Engineer: What surface does the binder cover on our target, the glucose-like IIB component of the Mannheimia PTS system?

Analyst: A patch of beta strands and adjoining loops, with a helix at its edge. Every structure and outcome we discuss is a computer prediction, and none is a laboratory measurement.

Engineer: The target sequence is MFFTKHQVKQGGATHPLTKKENSMSNSLTDKALVVIAALGGKENIVDVYSCITRLRVEVKNTQIVEWDKIKSVGALGVVTSGSVIQSIFGSEAEHYRDEIKRILNI

The starting minibinder, 69 residues long, is EESVKEVLIKLHIAIAKGEITVEEAIDILKEKFGPDLAEQVKEYVEKNGPEEEAGEYFYVYAEKLEKQQ

In silico complex, binder last:
Amino acid sequence: MFFTKHQVKQGGATHPLTKKENSMSNSLTDKALVVIAALGGKENIVDVYSCITRLRVEVKNTQIVEWDKIKSVGALGVVTSGSVIQSIFGSEAEHYRDEIKRILNI
Amino acid sequence: EESVKEVLIKLHIAIAKGEITVEEAIDILKEKFGPDLAEQVKEYVEKNGPEEEAGEYFYVYAEKLEKQQ
Repeated sequence: MFFTKHQVKQGGATHPLTKKENSMSNSLTDKALVVIAALGGKENIVDVYSCITRLRVEVKNTQIVEWDKIKSVGALGVVTSGSVIQSIFGSEAEHYRDEIKRILNI
Repeated sequence: EESVKEVLIKLHIAIAKGEITVEEAIDILKEKFGPDLAEQVKEYVEKNGPEEEAGEYFYVYAEKLEKQQ
């Protein structure tokens, strides 16, 4: 009676691996990753800063920015001023600034 | 129905989107809550930031009101 079958995949997805930041809040990091991608990725990002309520990101190409995705993570609104994308996060704006800078190592 | 805080946050967002000016936002406050509050917000905004940042102080004022008794 010999039914030792190697379960090749018990959880086939890479989801467990994407939770590597288990010691911190995944919500902010996950949202910041979405924001970075929506802004066109690291190569499109020139500068990251914030004011009181807005995350401000200067980008090289504003036309590739995915506005709806930034709103989907919780931005109250997204506005452009020239090459600067301003995402209204309220008091969390500085947390997004810091997390994005951490992820991009800048 | 809508509190002062809720309206201030909405005005901030509308200013940031370019839907209204700071002056229009102050007029809305005056209409909804009277001239005394509108003047207090106007003075606060003018005192605390440059014109391009003025809309943000609507949000800051809303937080200030929340912390008062």

Analyst: That is our first parent, the best design so far, and it has no reliable predicted position on the target. Each variant is compared with the current parent, and all replacements are in the binder.

Engineer: K17, in helix 1, has no dependable contacts yet. Is K17I a predicted upgrade?

Analyst: No, more of a sidegrade. The isoleucine only grazes target V79, apparently too little to matter.

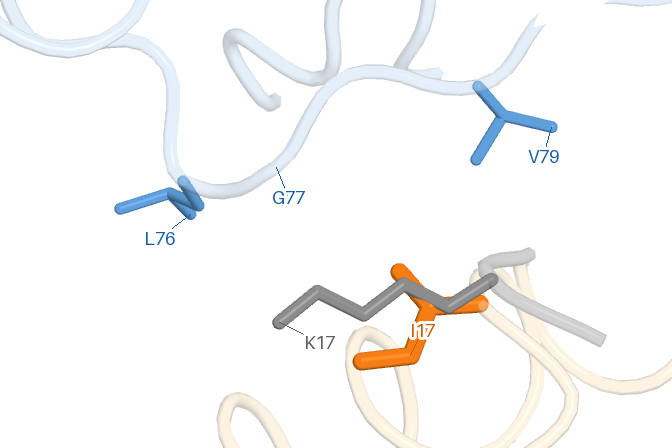
K17I near target L76, G77 and V79, with the old side chain gray, the new one orange and target residues blue. These views use one predicted model apiece and draw its polar contacts as dashes; a bond that most other predictions lack is treated as absent in the text.

Engineer: What happens to predicted binding with H12K/E56D, in helices 1 and 4? Neither old residue has a known partner.

Analyst: It gets weaker. The binder still has no settled position, so contacts can't explain the loss.

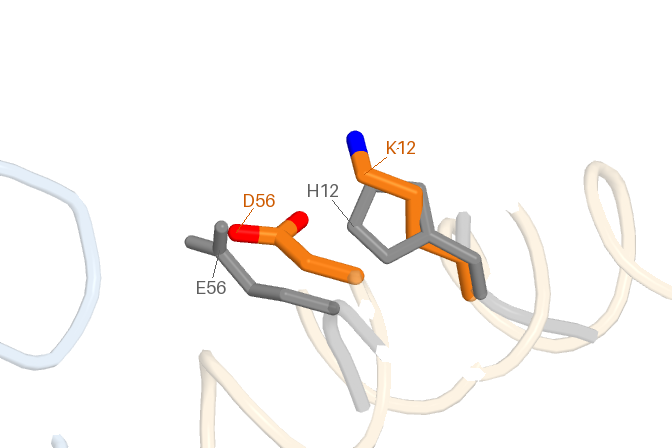
H12K/E56D, with the old binder laid onto the new pose and no target residue close enough to draw.

Engineer: Is I13F/Y59L, at two more unplaced positions in those helices, predicted to bind more strongly than the parent?

Analyst: No, more weakly. One aromatic ring is added and another removed, but the docking stays too uncertain to blame either.

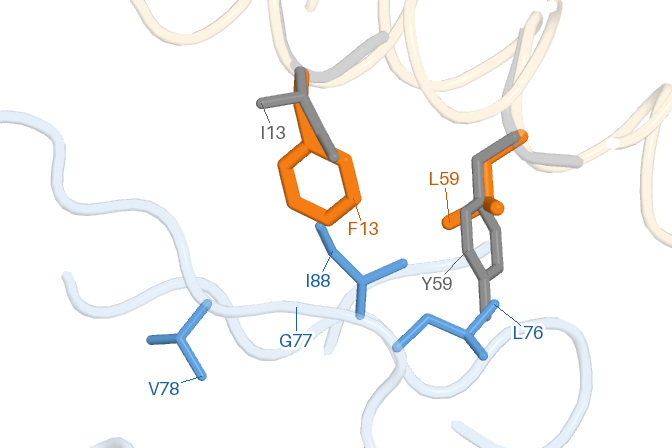
I13F/Y59L near target L76, G77, V78 and I88, with the old binder laid onto the new pose.

Engineer: Is I13N/E53L a predicted upgrade? E53 is in a loop and, like I13, has no established contacts.

Analyst: No, a downgrade. Position 13 turns polar and position 53 hydrophobic, with no credible interface to show why that hurts.

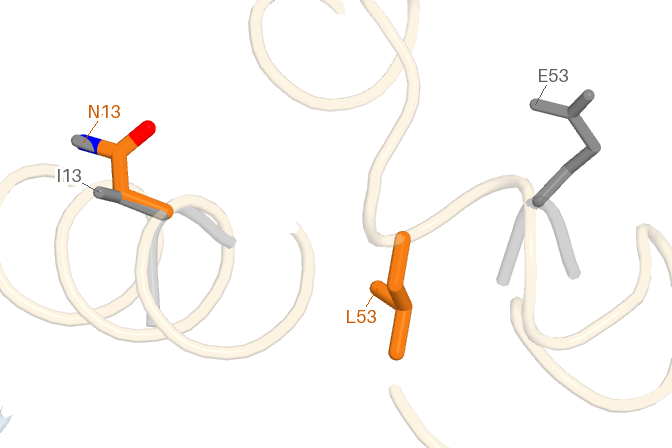
I13N/E53L, with the old binder laid onto the new pose and no target residue within drawing range.

Engineer: What does I13A/E63Y do to predicted binding? E63, in helix 4, also lacks a known partner.

Analyst: It weakens it. Placement remains unresolved, and so does the cause.

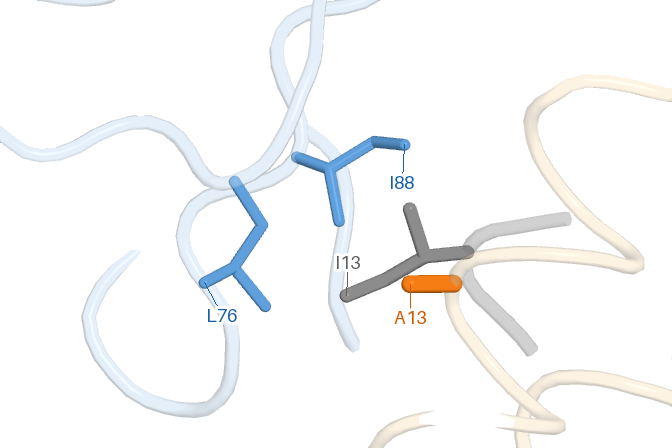
I13A beside target L76 and I88.

Engineer: Back to the unplaced K17. Is K17Y predicted to be a stronger binder than the parent?

Analyst: Yes, stronger, and it becomes the parent. The tyrosine lies against target strand residues G77, V78 and V79 and hydrogen-bonds to the V78 backbone. Glycine has no side chain, so it probably leaves room for a flat ring. The binder now has a defined position.

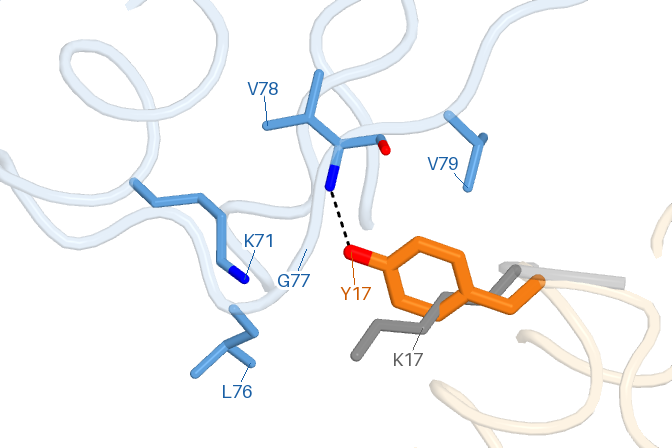
K17Y with target K71, L76, G77, V78 and V79.

Engineer: In this parent, binder E56 rests against target C51 and I52, hydrogen-bonds to the I52 and T53 backbone and the T53 side chain, and forms salt bridges with target R54 and R56. Y17 holds the strand. Is Y17K/E56K a predicted upgrade?

Analyst: No, a large downgrade, and the defined position is gone. The ring is lost and a positive charge replaces the arginines' partner. Either could be responsible.

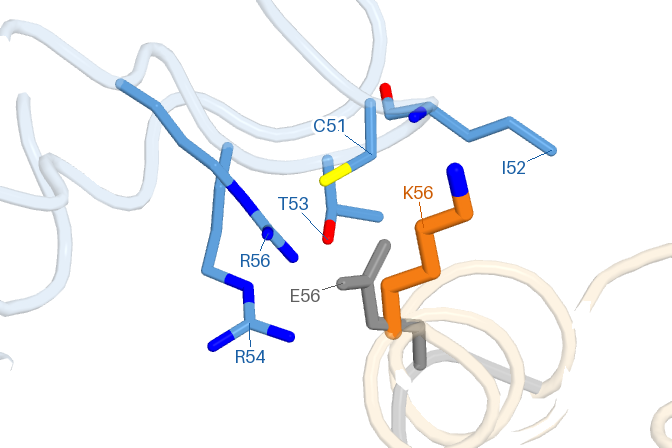
E56K with target C51, I52, T53, R54 and R56.

Engineer: Binder I13 leans on target L76, and V60, in helix 4, brushes target I52. What happens to predicted binding with I13T/V60M?

Analyst: It gets much weaker, with no reliable docking. Threonine may be too polar beside the leucine, or methionine too long for its space.

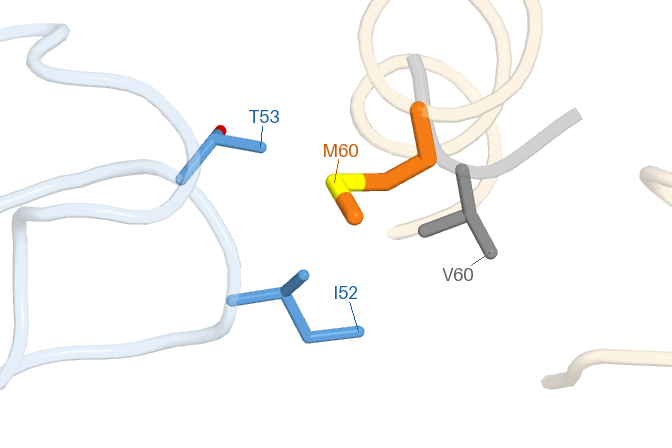
V60M near target I52 and T53.

Engineer: Take E56K alone, at the glutamate between the target's loop and arginines. Is it predicted to bind more strongly?

Analyst: No, far more weakly. The binder loses its place even with Y17 present. Lysine is probably repelled by target R54 and R56, and it cannot accept hydrogen bonds as a carboxylate does.

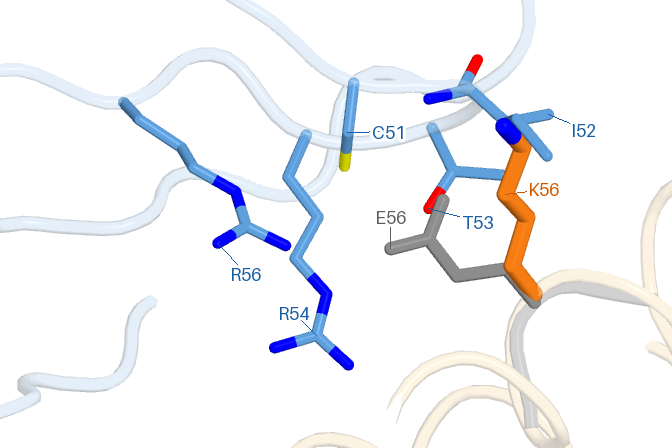
E56K with target C51, I52, T53, R54 and R56, the variant laid onto the parent's pose.

Engineer: Is Y17F a predicted upgrade? Y17 spans target G77 to V79 and bonds to the V78 backbone.

Analyst: No, a downgrade. Phenylalanine still covers target G77 and V79 but loses V78, hydrogen bond included. Only a hydroxyl separates these side chains, so that group seems to matter.

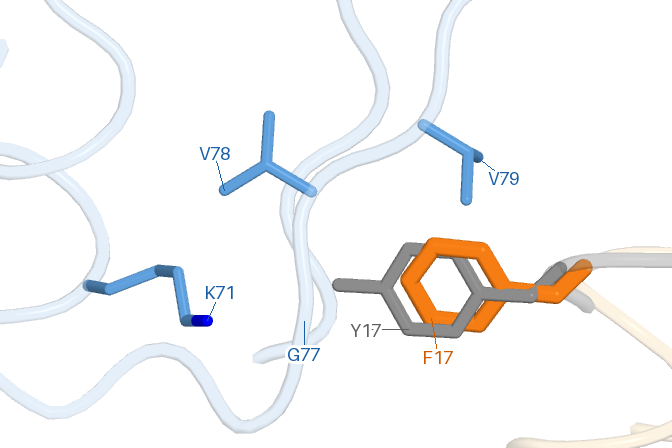
Y17F with target K71, G77, V78 and V79.

Engineer: What happens to predicted binding with I13N/V60A, at the residues touching target L76 and, lightly, I52?

Analyst: It falls sharply, and the docking becomes uncertain. Both replacements remove hydrophobic surface, a plausible cause, though their shares can't be separated.

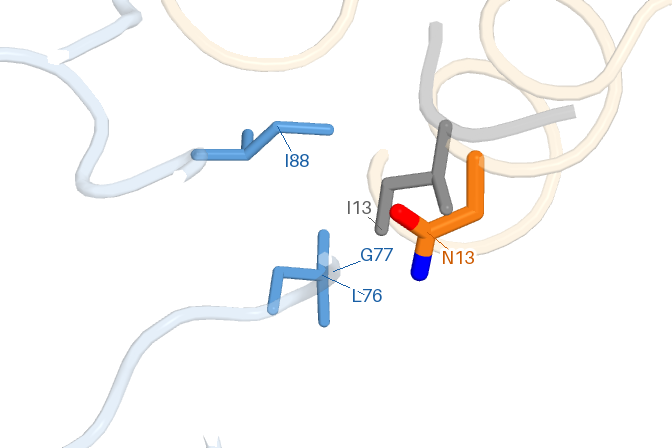
I13N near target L76, G77 and I88.

Engineer: Y17A trims the residue covering the target strand to a methyl group. Is it predicted to be the stronger binder?

Analyst: No, the weaker. Alanine makes only slight contact with target V79, and elsewhere binder E56 loses its salt bridge to target R56. The ring may help steady the wider interface.

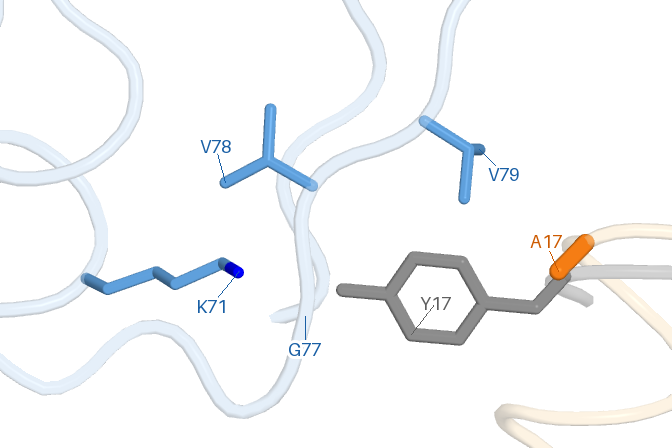
Y17A with target K71, G77, V78 and V79.

Engineer: Binder Y59 sits against target loop residues T53 and G90, while Y17 lies on the strand. Is Y17L/Y59R a predicted upgrade?

Analyst: No, a severe downgrade, without a trustworthy placement. Since the binder stays docked even with alanine at 17, the arginine may contribute, perhaps through its charge near target R54. It isn't isolated, though.

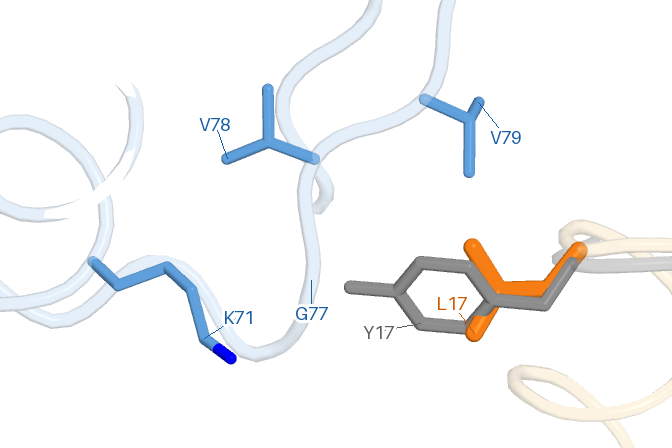
Y17L with target K71, G77, V78 and V79, the variant laid onto the parent's pose.

Engineer: Y59 touches target T53 and G90, and binder E63 hydrogen-bonds to target S91. What does Y59F/E63D do to predicted binding?

Analyst: It weakens it. Phenylalanine keeps the same neighbors, but aspartate makes no lasting contact. Its shorter reach is the likelier cause, although the missing hydroxyl at 59 could also count.

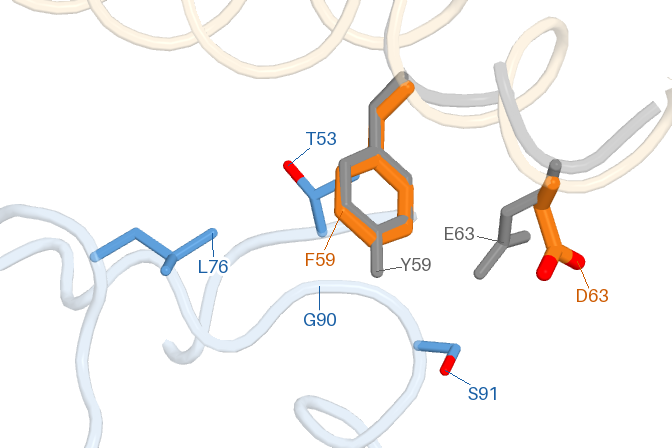
Y59F/E63D with target T53, L76, G90 and S91.

Engineer: Binder H12 nestles against target T53 and hydrogen-bonds to it. Is H12L predicted to bind more strongly than the parent?

Analyst: No, more weakly. Leucine still touches the threonine, and binder Y59 gains contact with target S91, but the hydrogen bond is gone. This spot appears to prefer a polar partner.

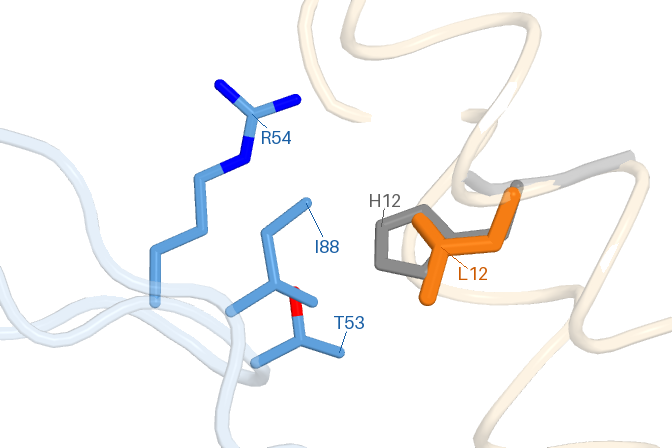
H12L with target T53, R54 and I88.

Engineer: Is E56L a predicted upgrade? It replaces the glutamate that bonds to the target's I52 and T53 and pairs with its arginines.

Analyst: No, a major downgrade, leaving no dependable docking. Leucine is neutral, so repulsion can't be the whole explanation for lysine's result. The site seems to need the carboxylate itself.

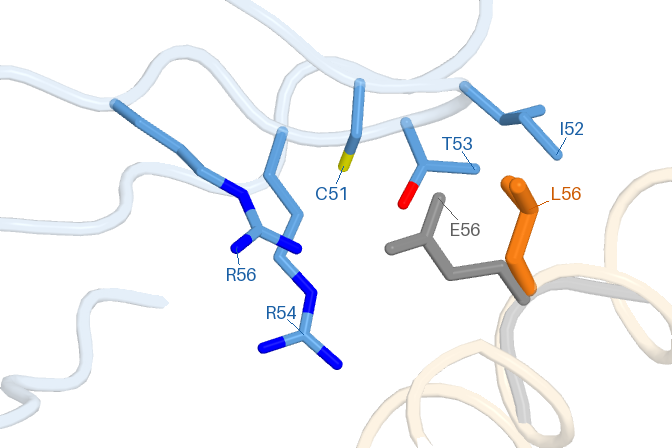
E56L with target C51, I52, T53, R54 and R56, the variant laid onto the parent's pose.

Engineer: What happens to predicted binding with G49A/E56D? Binder G49 is a loop residue with no regular target contact, and E56 has that network of bonds.

Analyst: It improves, and this becomes the parent. A49 stays clear of the target. D56 keeps the I52 contact, the T53 hydrogen bond and the R54 salt bridge, but gives up target C51, R56 and the backbone bonds. Binder H12 gains target I88.

Those contacts don't readily explain the gain. Alanine might stiffen the loop, or the shorter acid might let the binder sit differently. The earlier variant with E56D also carried H12K and lacked Y17, so neither result isolates it.

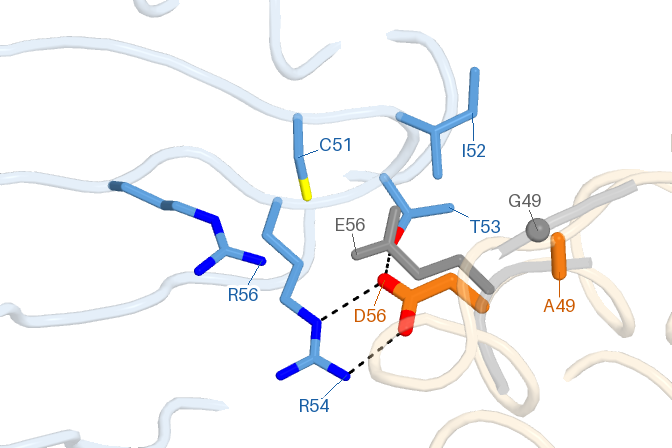
G49A/E56D with target C51, I52, T53, R54 and R56.

Engineer: Binder I13 now touches target L76 and I88, while K64, in helix 4, has no persistent contact. Is I13V/K64I predicted to be stronger than this parent?

Analyst: Yes, stronger, so both replacements carry forward. Valine keeps target L76 but loses I88, and I64 stays off the target. The contacts offer no explanation. A smaller hydrophobic residue at 13 may fit more easily, or I64 may act within the binder.

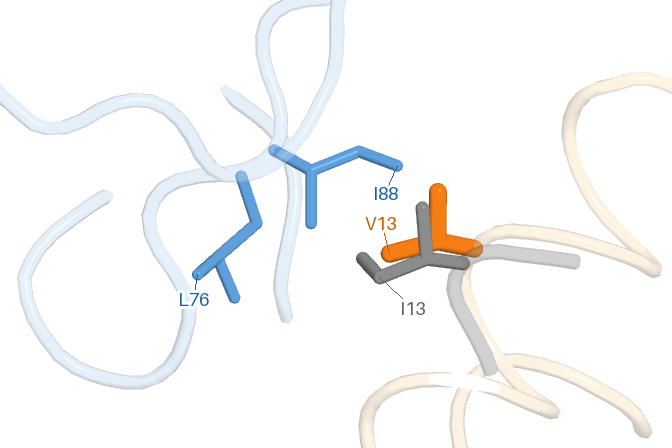
I13V beside target L76 and I88.

Engineer: Here H12 hydrogen-bonds to target T53 and rests on I88. Is H12L a predicted upgrade on this parent?

Analyst: No, a downgrade. Leucine touches both residues, and binder Y59 gains contact with target S91 and a hydrogen bond to its backbone. Those additions apparently don't make up for losing the histidine's bond to T53.

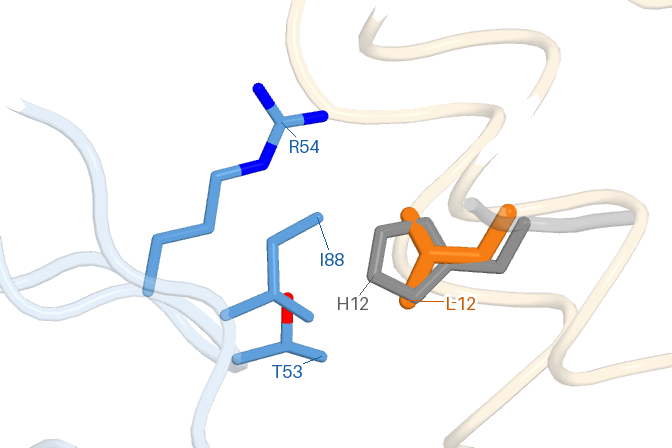
H12L with target T53, R54 and I88.

Engineer: Which design comes out best overall?

Analyst: The one carrying I13V/K17Y/G49A/E56D/K64I. It is predicted to bind far better than the start, with a confidently modelled interface. Its sequence is EESVKEVLIKLHVAIAYGEITVEEAIDILKEKFGPDLAEQVKEYVEKNAPEEEAGDYFYVYAEILEKQQ

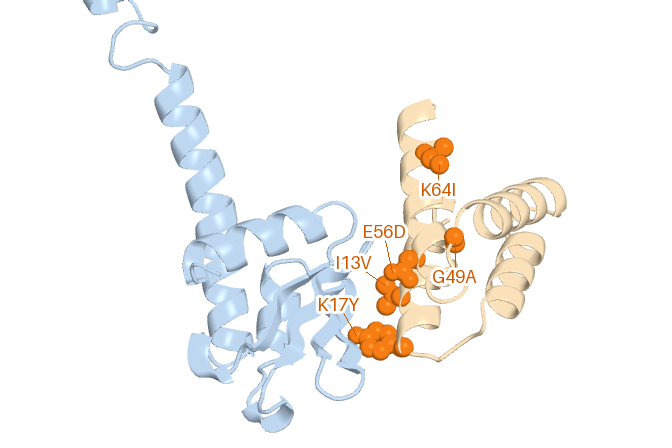
The final complex, target pale blue and binder pale orange, with side chains that differ from the start as orange spheres.

Engineer: So what does this target want from a binder?

Analyst: In helix 1, the predictions favor tyrosine at 17, with its ring over target G77 to V79 and a hydrogen bond to the V78 backbone. They prefer histidine to leucine at 12, where it bonds to target T53 and touches I88. Hydrophobic I9 and V13 cover target L76, though position 9 is never varied and 13 only alongside other replacements.

In helix 4, they favor an acid at 56, facing target T53 and R54. The best design also has Y57 against target I52, Y59 against target T53, L76 and G90, and E63 reaching target S91. The evidence for those is thinner, since 57 is untested and the others change only in pairs.

Above all, the predictions argue against lysine or leucine at 56, and then against giving up the hydrogen bonds at 12 and 17. More tentatively, they discourage polar residues at 13, arginine at 59 and a shorter acid at 63.